The binder in this walk-through covers a patch of a fimbrial protein from Morganella morganii. The patch is built mostly from strands and the loops beside them, with a short helical stretch at one side. The sequence used may be only one domain of the full protein.

Target sequence: MSLPFGTIVKNYFYTADRTPPEPFTIELEGCDTTIGSDAYVTFRGAESIALPGLLVPDNGTLPGLAIGIETPEGKLLALNKTSPVYALSDGTTTLNFQGYVQAEPDAIRDKTLVTGDLSATATFEITYP

Much of this patch is greasy or only mildly polar: Leu3, Pro4, Phe5, Ile8 and Val9 lie along one segment, and Thr19, Pro20, Pro21 and Pro23 along another. The helical residues Asn11 and Tyr12 sit beside them. Two acidic residues, Glu22 and Asp117, supply negative charge.

The binder is a nanobody, a single antibody domain that binds mainly through three loops, CDR1 to CDR3. Its residues are numbered straight along the chain.

Starting binder sequence: QVQLQESGGGLVQPGGSLRLSCAASGTSLSIFPTGWYRQAPGKERELVASIFSSGFTMYAESVEGRFTISRDNVKNTLYLQMNSLKPEDTAMYYCRDNFTDSWGQGTQVTVSS

Predicted starting complex, target first:
């Protein structure tokens, strides 16, 4: 899935190291709570070296930025790690998340950020206990 | 189907004001960051202003202090208030919905004496 932050303005990150979080959802179809009432989510993608647990933008788009994925409560869902449990609803279950853009400390210090369109790709895996 | 329809462009003298509107259907402008872009002849399309679902805004340096982006979630409409217009603001202005990666047809703004 693509996280559509649009165009990111570099000068913002010289006053704050991350954006406010933006909500997004994943919808699970065909849920039957008589079979199982819970699910876990794992986000997969390229992990930032400088910002562990954060997603690297697609190749060549915006150096020095990474994307954090959180629960609605603001807890980081690190890449390649299983989320807290989510309760299912019969039929369609909506899983709520939020994402933010964070600048690497070295990119802030060295002023190497560029303004541009942010493109990042993540996959998610749903696991049922 | 997603549709974005800009309006409010026109001819204005330097120092004047215009207010652009972008009415959206088939998508919600409150889900992900959305914004206004512009393209002058012979130039690349550039960001003018964006607004996040939280109400947080970003502006291109060239328009900061003169332009204000806002959104009406009830009407599902994005606005750009443009004050103190300059000849370099002359461009086709587009709204973009980042959630669907959709663009409007654009509205022409021309600033000329």
């Amino acid at each position: 899935m693509s996280l559509p932050f649009g165009t990111i303005v570099k000068n913002y990150f010289y006053t704050a190291d991350r954006t406010p979080p933006e909500p997004f959802t994943i919808e699970l179809e065909g849920c039957d709570t008589t079979i199982g009432s819970d699910a876990y989510v794992t986000f997969r993608g390229a992990e930032s070296i400088a910002l562990p647990g954060l997603l690297v933008p697609d190749n060549g788009t915006l150096p020095g930025l990474a994307i954090g994925i959180e629960t609605p409560e603001g807890k980081l869902l690190a890449l390649n790690k299983t989320s807290p449990v989510y309760a299912l609803s019969d039929g369609t279950t909506t899983l709520n998340f939020q994402g933010y853009v964070q600048a690497e400390p070295d990119a802030i210090r060295d002023k190497t950020l560029v303004t541009g369109d942010l493109s990042a790709t993540a996959t998610f895996e749903i696991t049922y206990p | 189907q997603v549709q974005l329809q800009e309006s409010g462009g026109g001819l204005v003298q330097p120092g004047g004001s215009l207010r652009l509107s972008c009415a959206a259907s088939g998508t919600s402008l409150s889900i992900f960051p959305t914004g206004w872009y512009r393209q002058a002849p012979g130039k690349e399309r550039e960001l003018v202003a964006s607004i996040f679902s939280s109400g947080f805004t970003m502006y291109a340096e060239s328009v900061e202090g003169r332009f204000t982006i806002s959104r009406d979630n009830v009407k599902n409409t994005l606005y750009l208030q443009m004050n103190s217009l300059k000849p370099e603001d002359t461009a086709m202005y587009y709204c973009r919905d980042n959630f669907t990666d959709s663009w409007g047809q654009g509205t022409q703004v021309t600033v000329s004496s």

In the starting model, the binder's Phe32 and Pro33 (CDR1) lie against the target's Pro4, Phe5 and Glu22. In CDR2, Phe52 touches Thr19 and Glu22, Ser53 hydrogen-bonds to Glu22, and Phe56 and Met58 reach Tyr12 and its neighbors. In CDR3, Arg96 forms a salt bridge with Asp117. Framework residues Tyr37, Leu47 and Glu61 add contacts to Thr7 and Asn11.

Every effect on binding described here, like every structure, comes from a computational model and not from a laboratory measurement. Each trial is compared with the template, the best design so far.

### Trial 1: M58A

The M58A variant is compared with the template, and its binding is predicted to be worse. Met58 sits in CDR2, where its long, flexible side chain rests on the target's Val9 and Tyr12. Alanine keeps only a stub of that side chain, and the model no longer places the residue reliably. The likely reason is lost hydrophobic surface. The template keeps Met58.

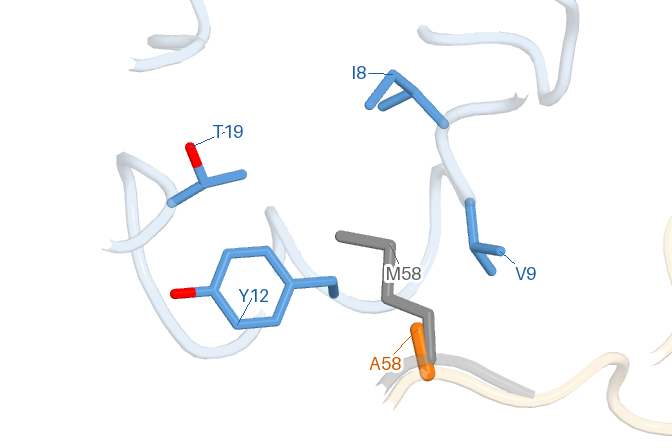
Close-up of M58A laid onto the earlier design's pose, with the old side chain in gray, the new one in orange and target residues Ile8, Val9, Tyr12 and Thr19 in blue. Throughout, dashed lines are the polar contacts of just the one model drawn; the description keeps to bonds found in a majority of the models.

### Trial 2: F52Q

The thing to know about F52Q is that it is predicted to weaken the interaction with the target. Phe52, also in CDR2, packs its ring against the target's Thr19 and Glu22. Glutamine is polar and has no ring, and its position in the model is too uncertain to assign contacts. A plausible reading is that the aromatic surface is missed. Phe52 stays.

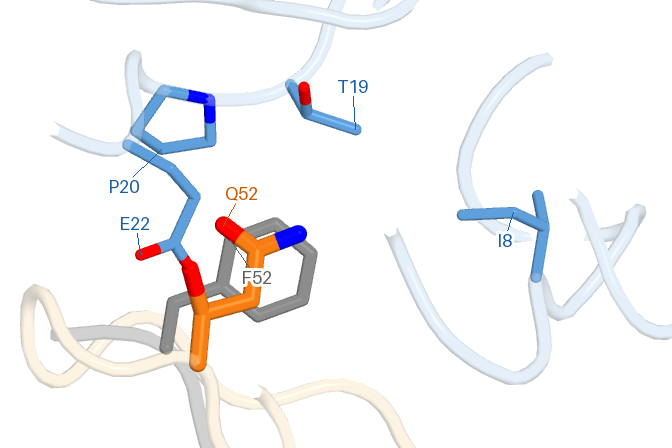
Close-up of F52Q beside target residues Ile8, Thr19, Pro20 and Glu22.

### Trial 3: F52N/S54W

Comment attached to F52N/S54W: the pair seems to hurt predicted binding. Phe52 is the ring resting on the target's Thr19 and Glu22, while Ser54, nearby in the same loop, only grazes Pro20 and Glu22. The substitutions put a short polar side chain at the first position and a very large aromatic one at the second. Neither new residue settles into a dependable position. The two changes arrive together, so the loss can't be assigned to either one. Both are dropped.

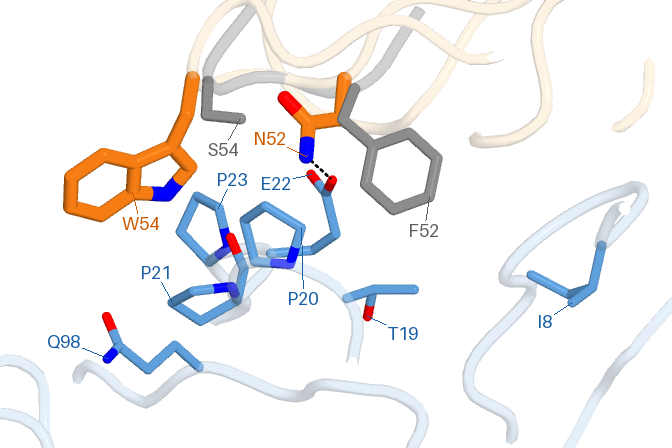
Close-up of F52N/S54W near target residues Thr19, Pro20, Pro21, Glu22 and Pro23.

### Trial 4: F32W

It is F32W whose consequences are reported here: predicted binding improves. Phe32 in CDR1 touches only the target's Pro4. Tryptophan lies against Leu3, Pro4, Phe5, Glu22 and Pro23, and its side chain also hydrogen-bonds to the backbone of Pro4. Elsewhere, the side chain of the binder's Asn98 gains a hydrogen bond to the backbone of Phe5. The larger aromatic surface probably suits this greasy area. F32W is carried forward into the new template.

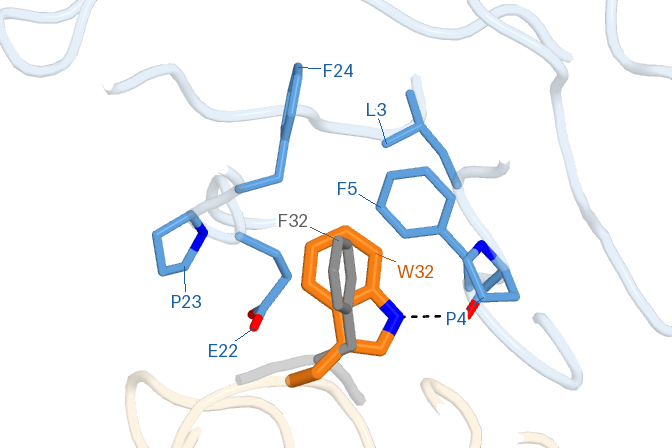
Close-up of F32W among target residues Leu3, Pro4, Phe5, Glu22 and Pro23.

### Trial 5: P33V

Annotation for the binder: P33V is predicted to make it bind the target better. Position 33 is next to the new tryptophan in CDR1. In the current template, Pro33 rests on the target's Glu22; Val33 rests on Phe5 instead. In CDR2, Phe56 picks up a contact with Thr19 while Phe52 gives one up. One hydrophobic residue replaces another, and a possible reason for the gain is that valine's side chain is the better partner for Phe5. P33V joins F32W in the template.

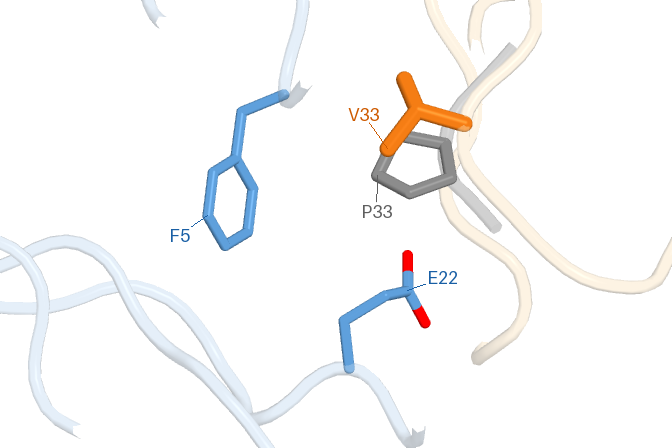
Close-up of P33V beside target residues Phe5 and Glu22.

### Trial 6: S54Y

The S54Y variant is compared with the template, and its binding is predicted to be far worse. Ser54 is a small CDR2 residue that makes only slight contact with the target's Glu22. Tyrosine adds a large ring where little was touching before, and the model can't place it with confidence. The likely problem is bulk, perhaps disturbing neighbors that do hold the target. Ser54 stays.

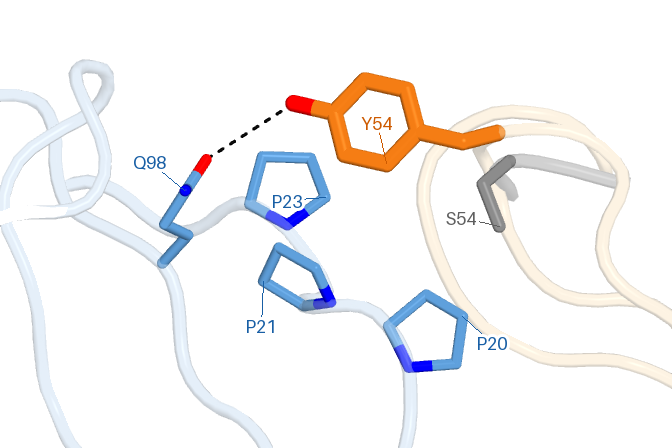
Close-up of S54Y near target residues Pro20, Pro21, Pro23 and Gln98.

### Trial 7: F56K

The thing to know about F56K is that it is predicted to strengthen the interaction with the target. Phe56 in CDR2 packs on the target's Tyr12, Thr19 and Pro20, whereas Lys56 keeps only Pro20. Other binder residues gain: Trp32 touches Pro23, the backbone of Val33 hydrogen-bonds to Glu22, and Phe52 regains Thr19. The improvement may therefore come from better-settled neighbors more than from lysine's own contacts, though the model doesn't show why they settle. F56K is carried forward.

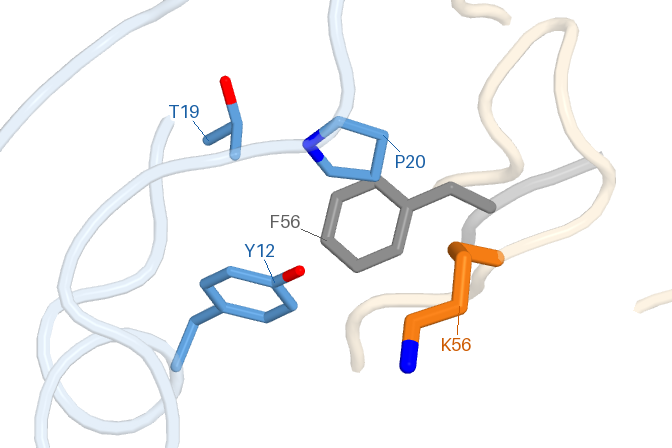
Close-up of F56K beside target residues Tyr12, Thr19 and Pro20.

### Trial 8: N98D

Comment attached to N98D: it seems to hurt predicted binding. Asn98 is in CDR3, and its side chain hydrogen-bonds to the backbone of the target's Phe5. Aspartate is nearly the same size but negatively charged. It loses that bond and only skims Pro4, Phe5 and Gly6. Lys56 gains a contact with Tyr12, but Trp32 loses Leu3. The added charge is the likely cause, since the target residues here offer no positive charge to balance it. Asn98 stays.

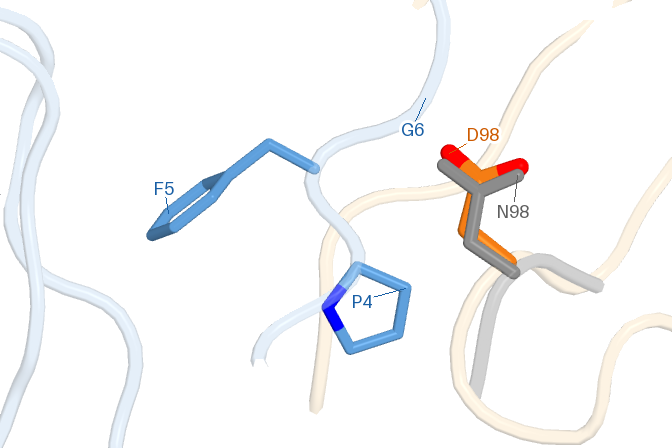
Close-up of N98D beside target residues Pro4, Phe5 and Gly6.

### Trial 9: V33P

It is V33P whose consequences are reported here: predicted binding worsens. This restores the starting residue in the improved template. Val33 packs on the target's Phe5 and hydrogen-bonds to Glu22 through its backbone; Pro33 loses both and packs on Glu22 instead. Trp32 trades its hydrogen bond to the backbone of Pro4 for one to the backbone of Pro23, whose packing contact it loses. The framework's Tyr37 also loses a hydrogen bond to the backbone of Thr7. Proline's rigid backbone, less able to hydrogen-bond, may explain part of this. Val33 stays.

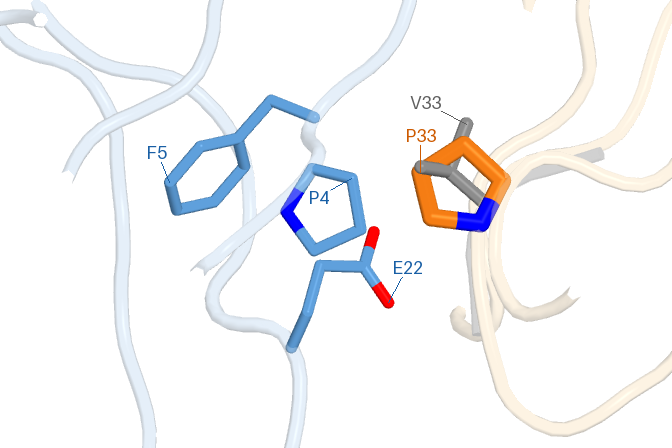
Close-up of V33P beside target residues Pro4, Phe5 and Glu22.

### Trial 10: F52W

Annotation for the binder: F52W is predicted to make it bind the target far worse. Phe52 now packs on the target's Thr19, Pro20 and Glu22. Tryptophan is also aromatic and hydrophobic, but larger, and the model finds no trustworthy placement for it. Size is the probable obstacle: a bigger ring appears to suit position 32 but not this one. Phe52 stays.

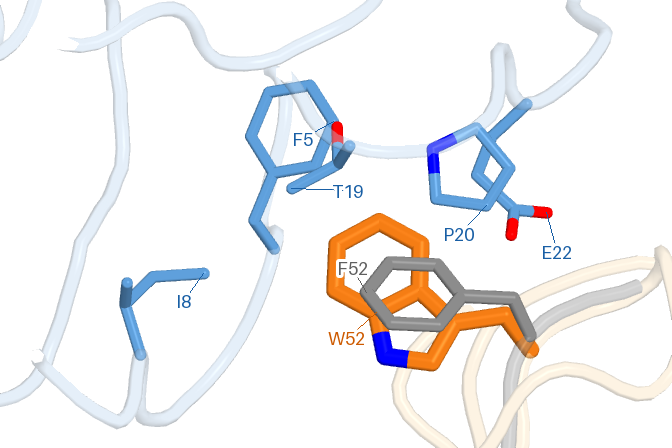
Close-up of F52W near target residues Phe5, Ile8, Thr19, Pro20 and Glu22.

### Trial 11: F52L

The F52L variant is compared with the template, and its binding is predicted to be far worse. The same contacts with the target's Thr19, Pro20 and Glu22 are at stake. Leucine remains hydrophobic but is smaller and has no ring, and its contacts can't be read with confidence. Greasiness alone thus seems insufficient here; the flat aromatic ring probably matters too. Phe52 stays.

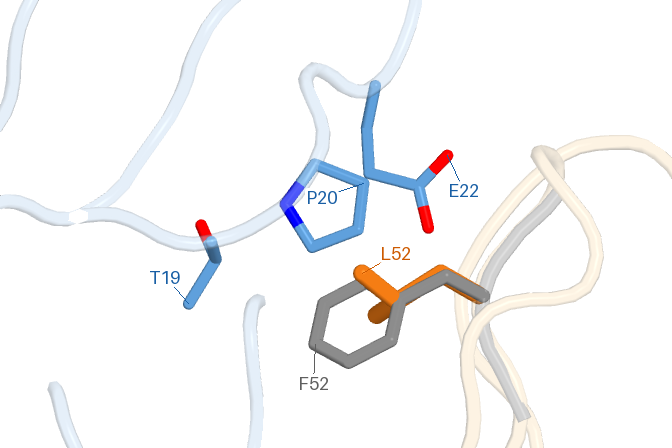
Close-up of F52L laid onto the earlier design's pose, with target residues Thr19, Pro20 and Glu22.

### Trial 12: W32F

The thing to know about W32F is that it is predicted to weaken the interaction with the target. It returns position 32 to its starting residue. Trp32 covers the target's Leu3, Pro4, Phe5, Glu22 and Pro23 and hydrogen-bonds to the backbone of Pro4. Phe32 keeps only Pro4 and Glu22. The side chain of Asn98 gains a hydrogen bond to the backbone of Pro4, which evidently doesn't make up the difference in the model. The smaller aromatic surface is the likely reason. Trp32 stays.

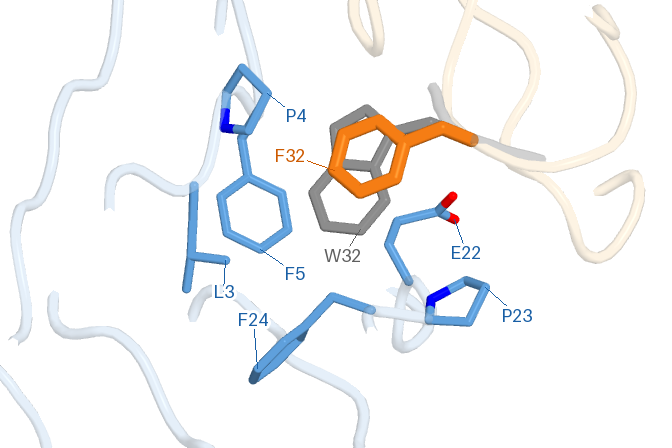
Close-up of W32F among target residues Leu3, Pro4, Phe5, Glu22 and Pro23.

### Trial 13: S53P

Comment attached to S53P: it seems to hurt predicted binding badly. Ser53 in CDR2 hydrogen-bonds to the target's Glu22 through both its backbone and its side chain. Proline has no polar side chain and a backbone poorly suited to hydrogen bonding, and its modelled position is unsettled. Losing this polar link to Glu22 is the probable cause. Ser53 stays.

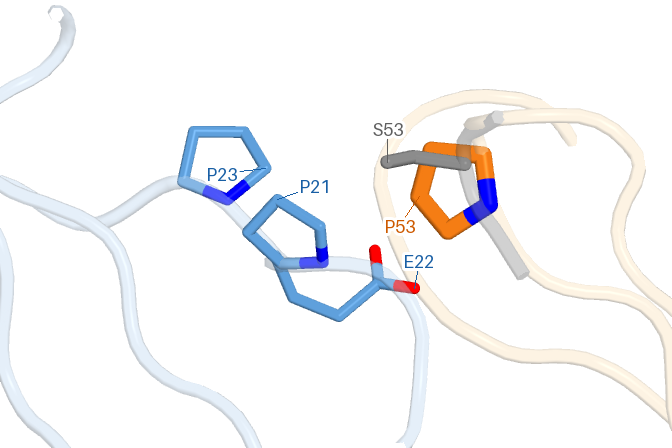
Close-up of S53P beside target residues Pro21, Glu22 and Pro23.

### Trial 14: I31N/T34N

It is I31N/T34N whose consequences are reported here: predicted binding improves. Both positions are in CDR1, on either side of Trp32 and Val33. Residue 31 barely meets the target's Glu22 and Pro23 before or after the change, and residue 34 has no lasting contact either way. The gains are elsewhere: Val33 packs on Glu22, Asn98 on Gly6, and Phe99 in CDR3 on Pro4. The contacts don't explain how two asparagines bring this about, nor which one matters. Both are carried forward.

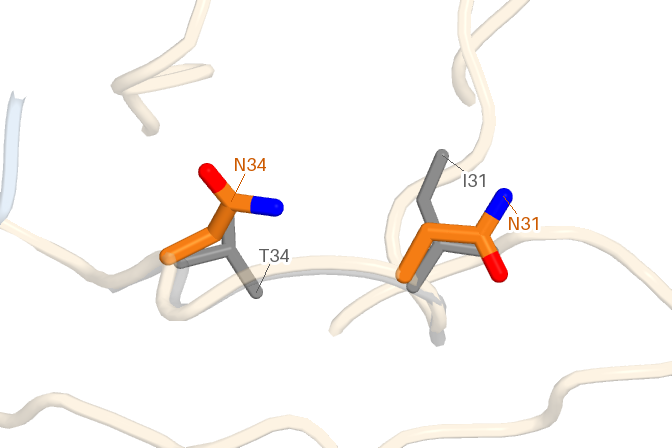
Close-up of I31N/T34N, where no target residue lies close enough to be drawn.

### Trial 15: F52Y/N98R

Annotation for the binder: F52Y/N98R is predicted to make it bind the target far worse. Phe52 packs on the target's Thr19, Pro20 and Glu22; Asn98 packs on Gly6, and its side chain hydrogen-bonds to the backbone of Phe5. Tyrosine adds a polar hydroxyl to the ring, and arginine brings length and positive charge. Neither is placed reliably, and the pair can't be separated. Both are dropped.

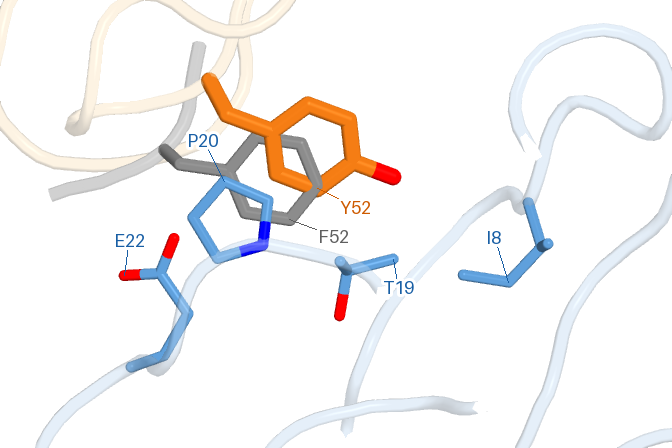
Close-up of F52Y, from the F52Y/N98R pair, near target residues Ile8, Thr19, Pro20 and Glu22.

### The final design

The best design is the template from trial 14, which carries I31N, F32W, P33V, T34N and F56K. Its binding is predicted to be far better than that of the starting binder, and its modelled interface is confident.

Final binder sequence: QVQLQESGGGLVQPGGSLRLSCAASGTSLSNWVNGWYRQAPGKERELVASIFSSGKTMYAESVEGRFTISRDNVKNTLYLQMNSLKPEDTAMYYCRDNFTDSWGQGTQVTVSS

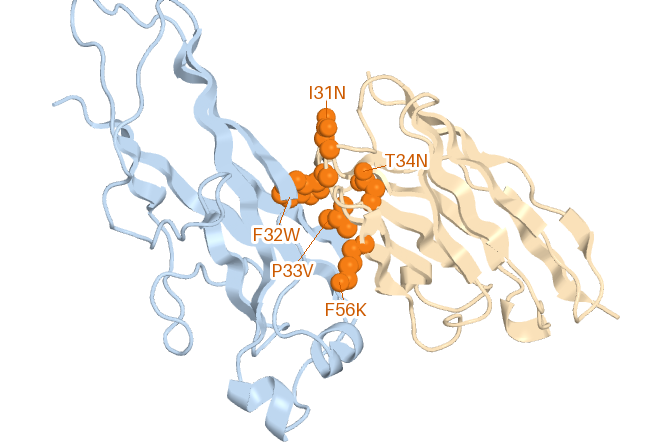
The whole final complex, with the target in pale blue, the binder in pale orange and the side chains changed from the start as orange spheres.

### What this target wants from a binder

The predictions favor a broad aromatic residue at binder position 32, where tryptophan covers the target's Leu3 to Phe5, Glu22 and Pro23. Beside it, valine is favored over proline at 33, packing on Phe5 and Glu22.

In CDR2, position 52 favors phenylalanine. Tryptophan, leucine and glutamine each fare worse alone; asparagine and tyrosine were tried only alongside other changes. Position 53 favors serine, which hydrogen-bonds to Glu22, over proline. Position 54 seems to call for a small residue: tyrosine fares far worse, and tryptophan fails in a pair. Lysine is favored over phenylalanine at 56, for reasons the contacts leave partly open, and long, hydrophobic methionine over alanine at 58.

In CDR3, neutral asparagine suits position 98 better than aspartate; arginine there remains unresolved. Asparagines at 31 and 34 help as a pair, without a clear reason.

Arg96, which pairs with the target's Asp117, was never varied, nor were Tyr37, Leu47, Glu61 and Phe99. Their modelled contacts make them sensible to keep, but their importance is untested even by prediction. Above all, the predictions advise against disturbing Phe52 and Ser53, or crowding position 54.